Researcher: A tyrosine on one of the target's helices lies against several residues of our nanobody's CDR1 and CDR2 loops. The target is a YARHG domain-containing protein from Cyanophyceae, possibly just one domain of it.

Its sequence is: MGYGWLSQRRITEAELDGRNALSLDLLRNAVFARHGRRFVNSTLQDYFNSQPWYTPRYNPEQFPARLLTPIERHNVDTILRYQERTGQRYF

The starting nanobody is: DVQLQASGGGSVQAGGSLRLSCVASQNIVKGWIMGWYRQVPGSQRERVALIFGNFTEYAGSVEGRFTISRDNAKNSIYLQMNNLKPEDSAVYYCRALKGGAYWGQGTQVTVSS

Folding the sequences together gives this model.
């Protein structure tokens, strides 16, 4: 459970096949949530507040981008490119 | 005021199935984050399943065996529990989440060897 694998290995676009827009948005935002980023969207914030591993630390505008590792940055970019290509945004 | 009413608990032998239901007093099931939790005496409540929009999520211990679903017309969520094990025995609670948590009363599930 949890989203730890997004920090451990590079993902492929094939692994994103079959996910809906909401799932993709949650997956991408989970990378930031693992580093304690808060969210402006209240439903997104409620979702991560419900996760036992989530410890909010940073308002969105103050989130230090340097906290993302190269693997995490790759995975965020991969999900975002997939979403842009498929038009799958929920939030 | 939001009220949640859970039902469907009972006793079953290992390998059996049960279906839990939770009815909301208001039309919230479509838009709110809904979930099932369970608690064994002396432990904290643990999340079992969550649903919002077209997204579902499960605890690892129940994935593949339990299915959360909803019926917006009936303002209800369900938990289909298949291949039950003794370690699934607990009081099950439904929860609605919108800024804060709203809890239903529990329904006891007992799975015997």
């Amino acid at each position: 459970m949890g989203y730890g694998w997004l920090s451990q290995r590079r993902i492929t676009e094939a692994e994103l096949d079959g996910r809906n827009a909401l799932s993709l948005d949650l997956l991408r935002n989970a990378v930031f949530a693992r580093h304690g980023r808060r969210f402006v969207n209240s439903t997104l914030q409620d979702y991560f507040n419900s996760q036992p591993w989530y410890t909010p630390r940073y308002n969105p505008e103050q989130f230090p981008a340097r906290l993302l590792t190269p693997i995490e940055r790759h995975n965020v970019d991969t999900i975002l490119r997939y979403q842009e290509r498929t038009g799958q945004r929920y939030f | 005021d939001v009220q949640l009413q859970a039902s469907g608990g009972g006793s079953v032998q290992a390998g059996g199935s049960l279906r839990l239901s939770c009815v909301a007093s208001q039309n919230i099931v479509k838009g709110w984050i809904m979930g099932w939790y369970r608690q064994v005496p002396g432990s904290q409540r643990e999340r079992v399943a969550l649903i919002f929009g077209n997204f579902t999520e499960y605890a690892g211990s129940v994935e593949g065996r339990f299915t959360i679903s909803r019926d917006n017309a009936k303002n209800s969520i369900y938990l289909q529990m298949n291949n039950l094990k003794p370690e699934d025995s607990a009081v099950y609670y439904c929860r609605a989440l919108k800024g804060g948590a709203y809890w239903g009363q529990g329904t006891q599930v007992t799975v015997s060897s």

Modeller: That tyrosine is the target's Y47, numbering each chain sequentially rather than by an antibody scheme. Every structure and outcome here is a computed prediction, with no laboratory measurement behind it. Mutations are always in the nanobody, and each variant is compared with the current lead.

Researcher: In CDR2, N54 hydrogen-bonds to the target's N20, and F55 rests on its L22, S23, L26 and Y47. Would N54→D/F55→Y disrupt binding?

Modeller: Yes, predicted binding weakens. Y55 keeps those contacts and adds hydrogen bonds to the target's Y3 and Y47, but D54 only grazes N20. Either mutation could be responsible.

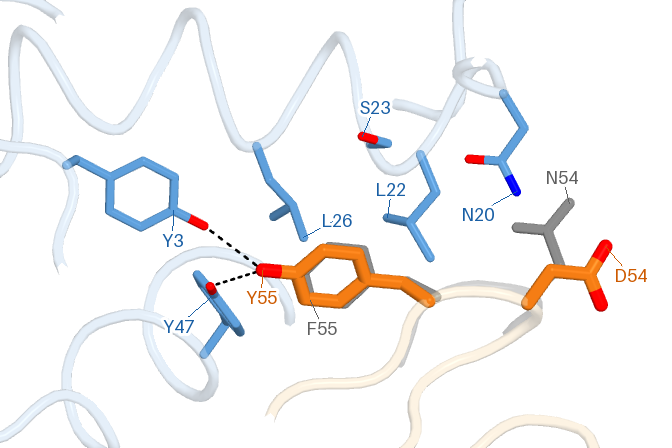
N54→D/F55→Y near the target's Y3, N20, L22 and Y47, with old side chains gray, new ones orange and target residues blue. The close-ups each come from a single predicted structure, whose polar contacts are dashed; the text counts only contacts that most of the models share.

Researcher: Our F52, also in CDR2, contacts the target's L22, L26, T43, Y47 and F91. Is F52→L/F55→G an upgrade?

Modeller: No, it is a large predicted downgrade. No reliable binding pose emerges. Removing neighbouring aromatic rings together probably leaves too little to cover this hydrophobic patch.

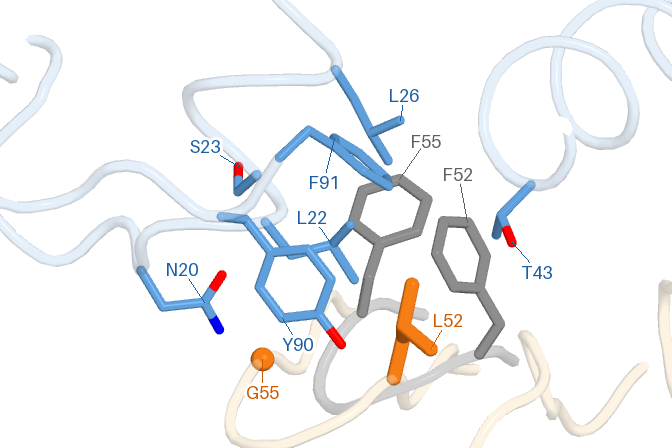
F52→L/F55→G near the target's L22, L26, T43 and F91.

Researcher: Would N54→I alone, replacing the amide that bonds to the target's N20, be a gain or a loss?

Modeller: A large predicted loss, again without a trustworthy pose. Isoleucine is branched and nonpolar, which may suit neither the loop's turn nor its polar partner.

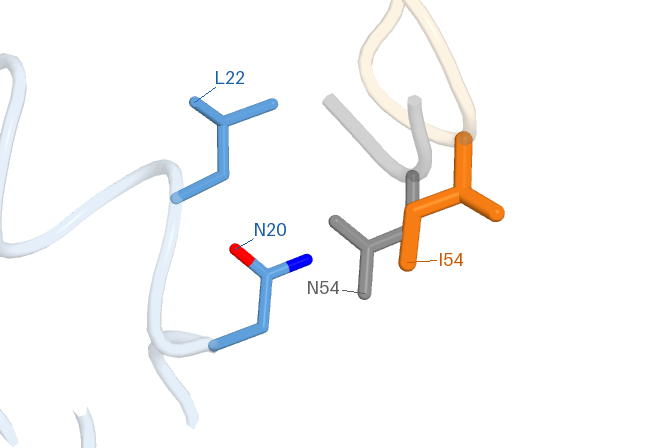
N54→I beside the target's N20 and L22.

Researcher: F52→I/K98→R changes the ring on that patch and a CDR3 lysine that skims the target's D46. Would it disrupt binding?

Modeller: Yes, binding is expected to suffer. I52 retains only the target's L22 and T43, while R98 stays as peripheral as the lysine. Poorer packing is plausible, though neither mutation is isolated.

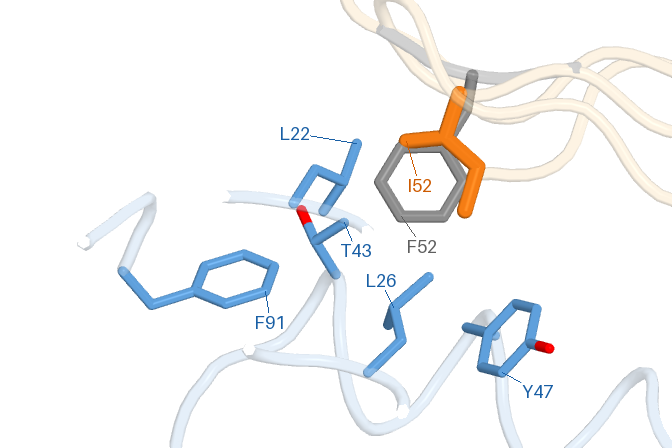
F52→I among the target's L22, L26, T43, Y47 and F91.

Researcher: Our G53 hardly reaches the target's L22, and N54 holds its N20. Is G53→F/N54→M an upgrade?

Modeller: No, the prediction is much worse. F53 lies against the target's L22 and Y90, but M54 keeps only the backbone bond to N20, and our F52 leaves the target's F91. A nonpolar residue at 54 is again a suspect.

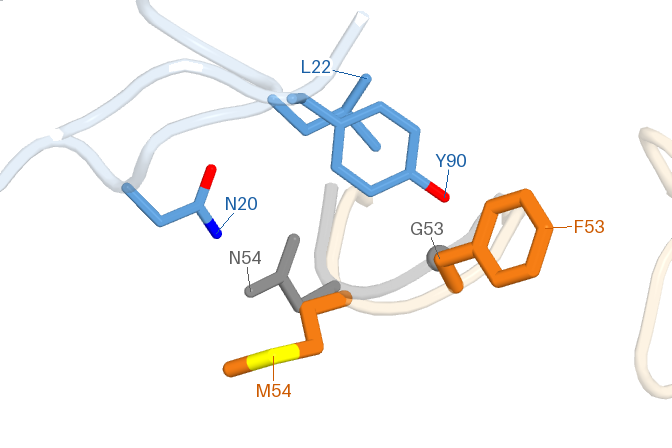
G53→F/N54→M near the target's N20, L22 and Y90.

Researcher: Our L50 in CDR2 leans on the target's Y47, and the backbone of G99 in CDR3 bonds to its D46. Is L50→I/G99→Q a gain or a loss?

Modeller: A heavy loss in the prediction. I50 still meets Y47, but Q99 lacks the backbone bond and only brushes the target's S42 and D46. That points tentatively to position 99.

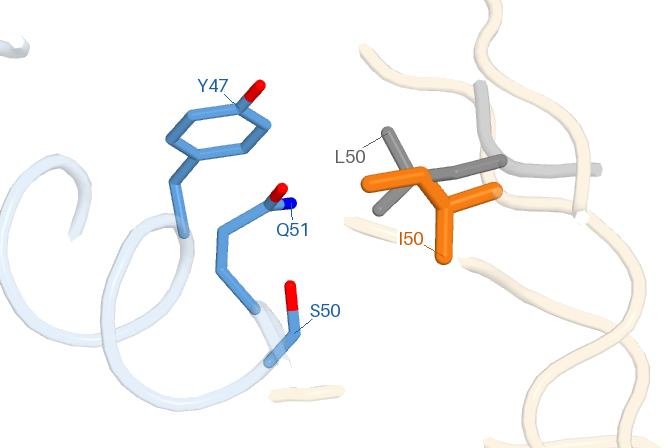
L50→I beside the target's Y47, S50 and Q51.

Researcher: Would G99→L alone, at that same contact with D46, disrupt binding?

Modeller: Yes, modelled binding drops. The backbone bond goes, and our L97 also leaves D46, although our I33 picks up the target's T43. Glycine may let the loop approach more closely than a bulky residue can.

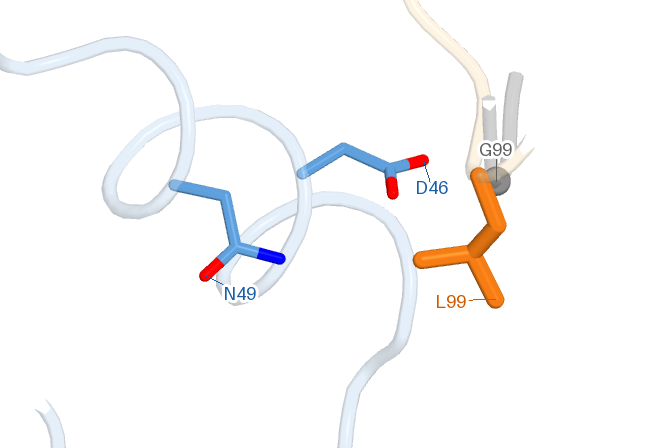
G99→L near the target's D46 and N49.

Researcher: In CDR3, L97 sits against the target's D46. Is L97→H an upgrade?

Modeller: No, it is a steep predicted downgrade. H97 contacts the target's S42 and D46, and our R95 gains a salt bridge to D46. However, our N54 loses its bonds to the target's N20, and F55 leaves its S23. The nanobody seems to shift at CDR2's expense.

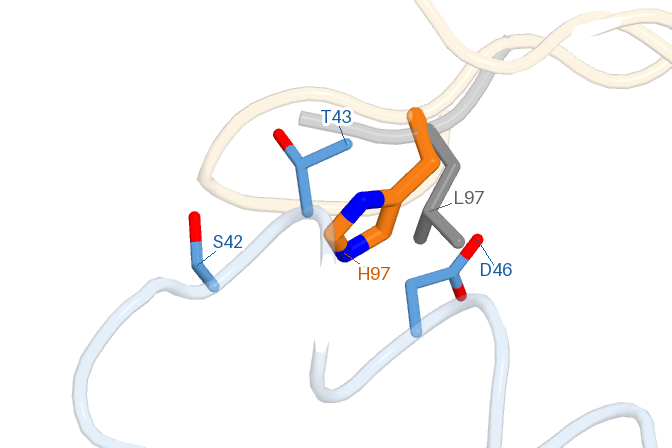
L97→H near the target's S42, T43 and D46, with the old binder laid onto the new pose.

Researcher: I33 in CDR1 touches the target's D46 and Y47, and L97 touches D46. Would I33→V/L97→Y be a gain or a loss?

Modeller: A predicted gain, making this the current lead. V33 contacts the target's Y47 and S50. Y97 lies along its N49 and S50 and bonds to the N49 backbone, while our R95 bonds to the S50 backbone. Broader coverage of this helix may outweigh our E57 losing its bonds to the target's Y47 and Q51, but the mutations share the credit.

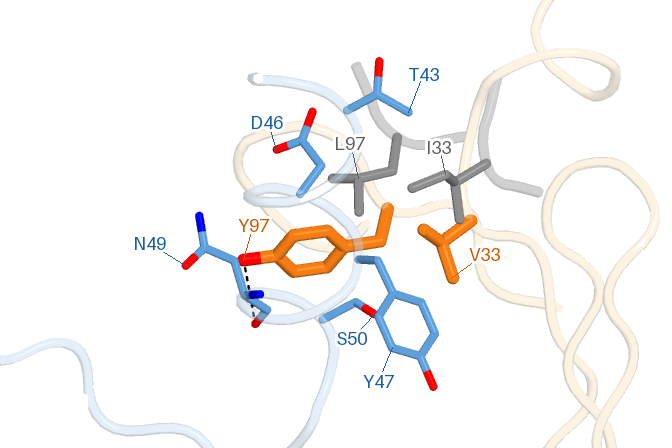
I33→V/L97→Y along the target's D46, Y47, N49 and S50.

Researcher: Now F52 touches the target's L22, L26, T43 and Y47, and N54 still bonds to its N20. Would F52→L/N54→D disrupt binding?

Modeller: No, predicted binding looks undisturbed, and the lead stays. L52 keeps only L22 and T43, and D54 scarcely meets N20. The bonds to N20 are apparently dispensable here with a small polar replacement.

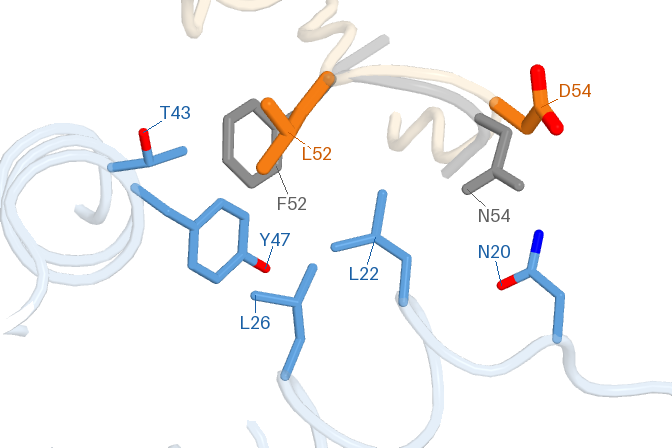
F52→L/N54→D near the target's N20, L22, L26, T43 and Y47.

Researcher: Is F52→L by itself, replacing that same ring, an upgrade?

Modeller: No, it is a sideways move in the prediction and is not kept. L52 again touches the target's L22 and T43, so a leucine seems sufficient while our F55 remains.

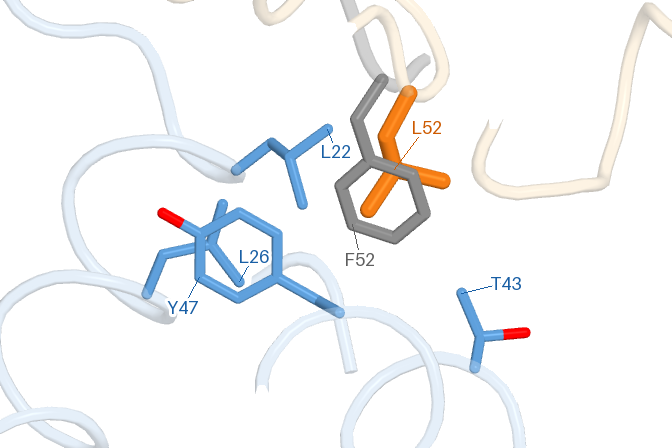
F52→L among the target's L22, L26, T43 and Y47.

Researcher: G53 has only its faint contact with the target's L22, and G100 in CDR3 has no lasting contact. Is G53→R/G100→K a gain or a loss?

Modeller: A predicted gain, and both mutations enter the current lead. R53 lies against the target's T43 and Y90 and hydrogen-bonds to Y90, while K100 finds no stable partner. The lead improves despite losing N54's side-chain bond and G99's backbone bond. Arginine's long chain and polar tip offer a likely explanation, though its effect is not isolated.

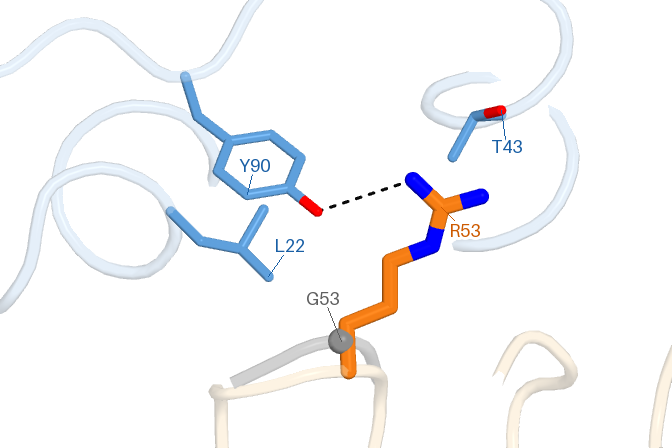
G53→R near the target's L22, T43 and Y90.

Researcher: F55 still covers the target's L22, S23, L26 and Y47. Would F55→E disrupt binding?

Modeller: Yes, severely, according to the prediction. E55 keeps the others but misses Y47, and our L50 loses Y47 too. Placing a charge against leucines, without a ring to meet the tyrosine, is probably costly.

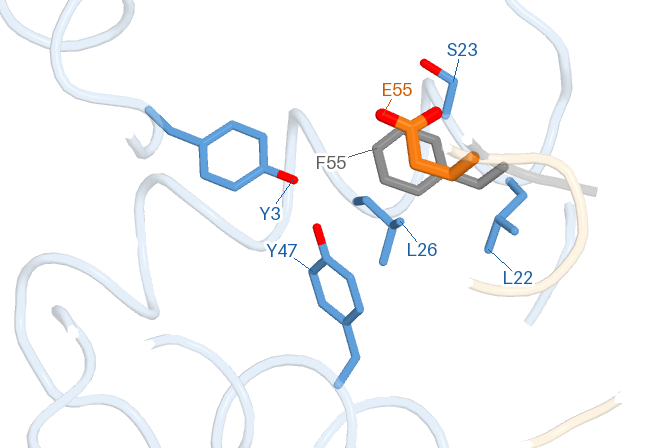
F55→E among the target's L22, S23, L26 and Y47.

Researcher: With R53 beside it, our F52 touches the target's L22, T43 and Y47. Is F52→L an upgrade in this setting?

Modeller: Yes, it is a predicted upgrade and joins the current lead. L52 contacts T43 and Y47, and our N54 regains its side-chain bond to the target's N20. The smaller residue may fit better beside R53, which would explain why the same mutation is neutral without it.

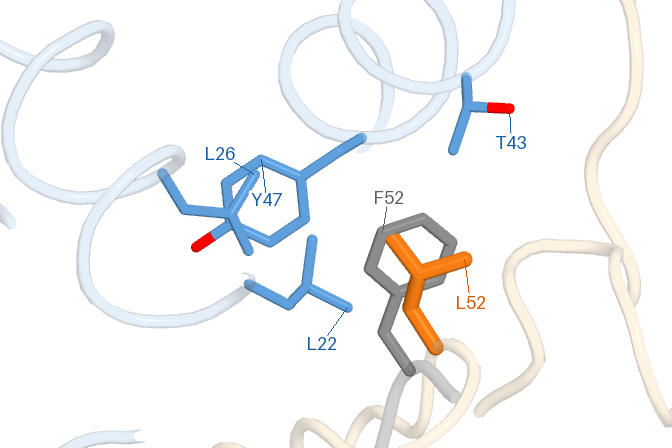
F52→L near the target's L22, L26, T43 and Y47.

Researcher: E57 in CDR2 now hydrogen-bonds to the target's Y3, Y47 and Q51 and rests on Y47. Would E57→S be a gain or a loss?

Modeller: A predicted loss. S57 holds no consistent contact, and our framework R47 and CDR3 R95 lose bonds to the target's S50. Serine is probably too short to reach glutamate's partners.

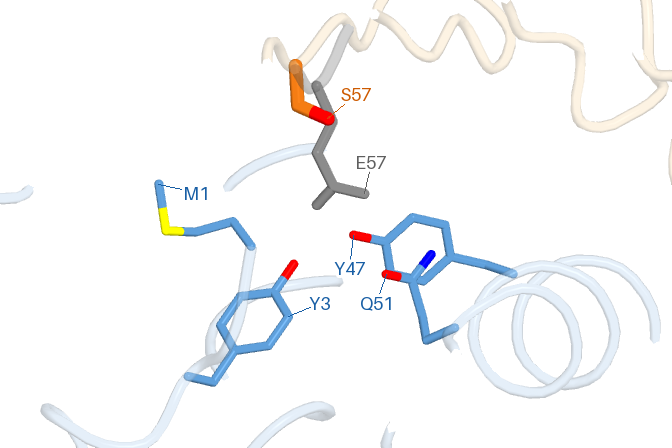
E57→S near the target's M1, Y3, Y47 and Q51.

Researcher: Our L50 rests on the target's Y47, and A59 in CDR2 just brushes its M1. Would L50→Y/A59→K disrupt binding?

Modeller: Yes, predicted binding falls sharply. Y50 keeps Y47 and bonds to the target's S50, while K59 touches nothing steadily. Our R47 loses its bond to the S50 backbone, and E57 loses its packing on Y47 and its bond to Q51. The larger ring may crowd these neighbours, though K59 could contribute.

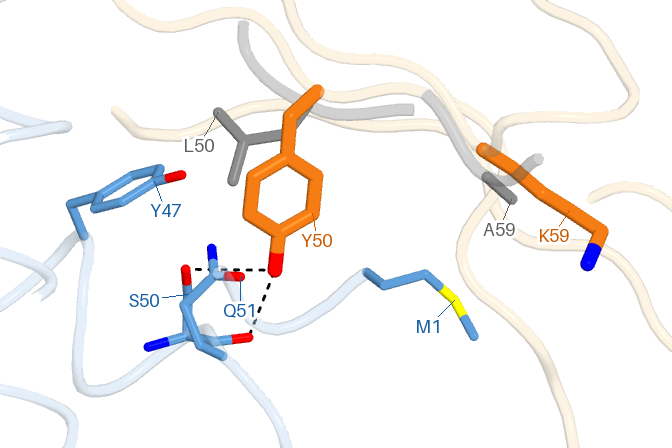
L50→Y/A59→K near the target's M1, Y47, S50 and Q51.

Researcher: Which design comes out best overall?

Modeller: The one carrying I33→V/F52→L/G53→R/L97→Y/G100→K, which has a confidently modelled interface and far better predicted binding than the start.

Its sequence is: DVQLQASGGGSVQAGGSLRLSCVASQNIVKGWVMGWYRQVPGSQRERVALILRNFTEYAGSVEGRFTISRDNAKNSIYLQMNNLKPEDSAVYYCRAYKGKAYWGQGTQVTVSS

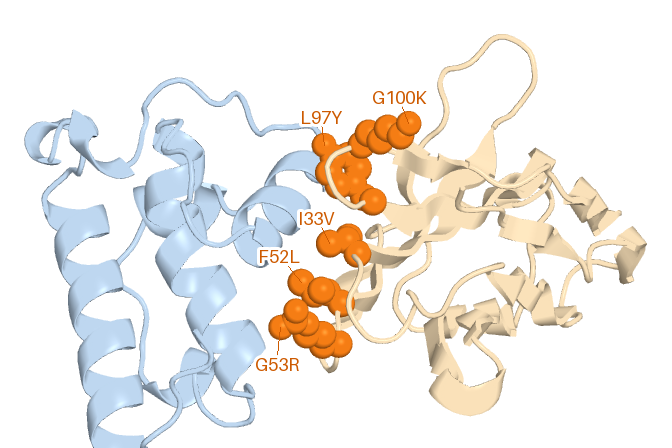
The final complex, target pale blue and nanobody pale orange, with side chains that differ from the start as orange spheres.

Researcher: What does this target want from a binder?

Modeller: The predictions favor hydrophobic cover around the target's Y47, edged with polar contacts. On the binder, that means an aromatic F55 over the target's L22, L26 and Y47, leucine at 50, and leucine at 52 once R53 reaches the target's T43 and Y90. Position 54 suits a small polar residue facing the target's N20, and 57 a long hydrogen-bond acceptor for its Y3, Y47 and Q51. Along the target's helix from S42 to S50, they favor the binder's V33 with Y97 and glycine at 99, with R47 and R95 bonding to S50 and K98 pairing with D46.

They disfavor a negative charge at 55, stripping the rings from 52 and 55 together, large nonpolar residues at 54, a short side chain at 57, histidine at 97, bulk at 99 and possibly a ring at 50. New contacts should be weighed against those they displace.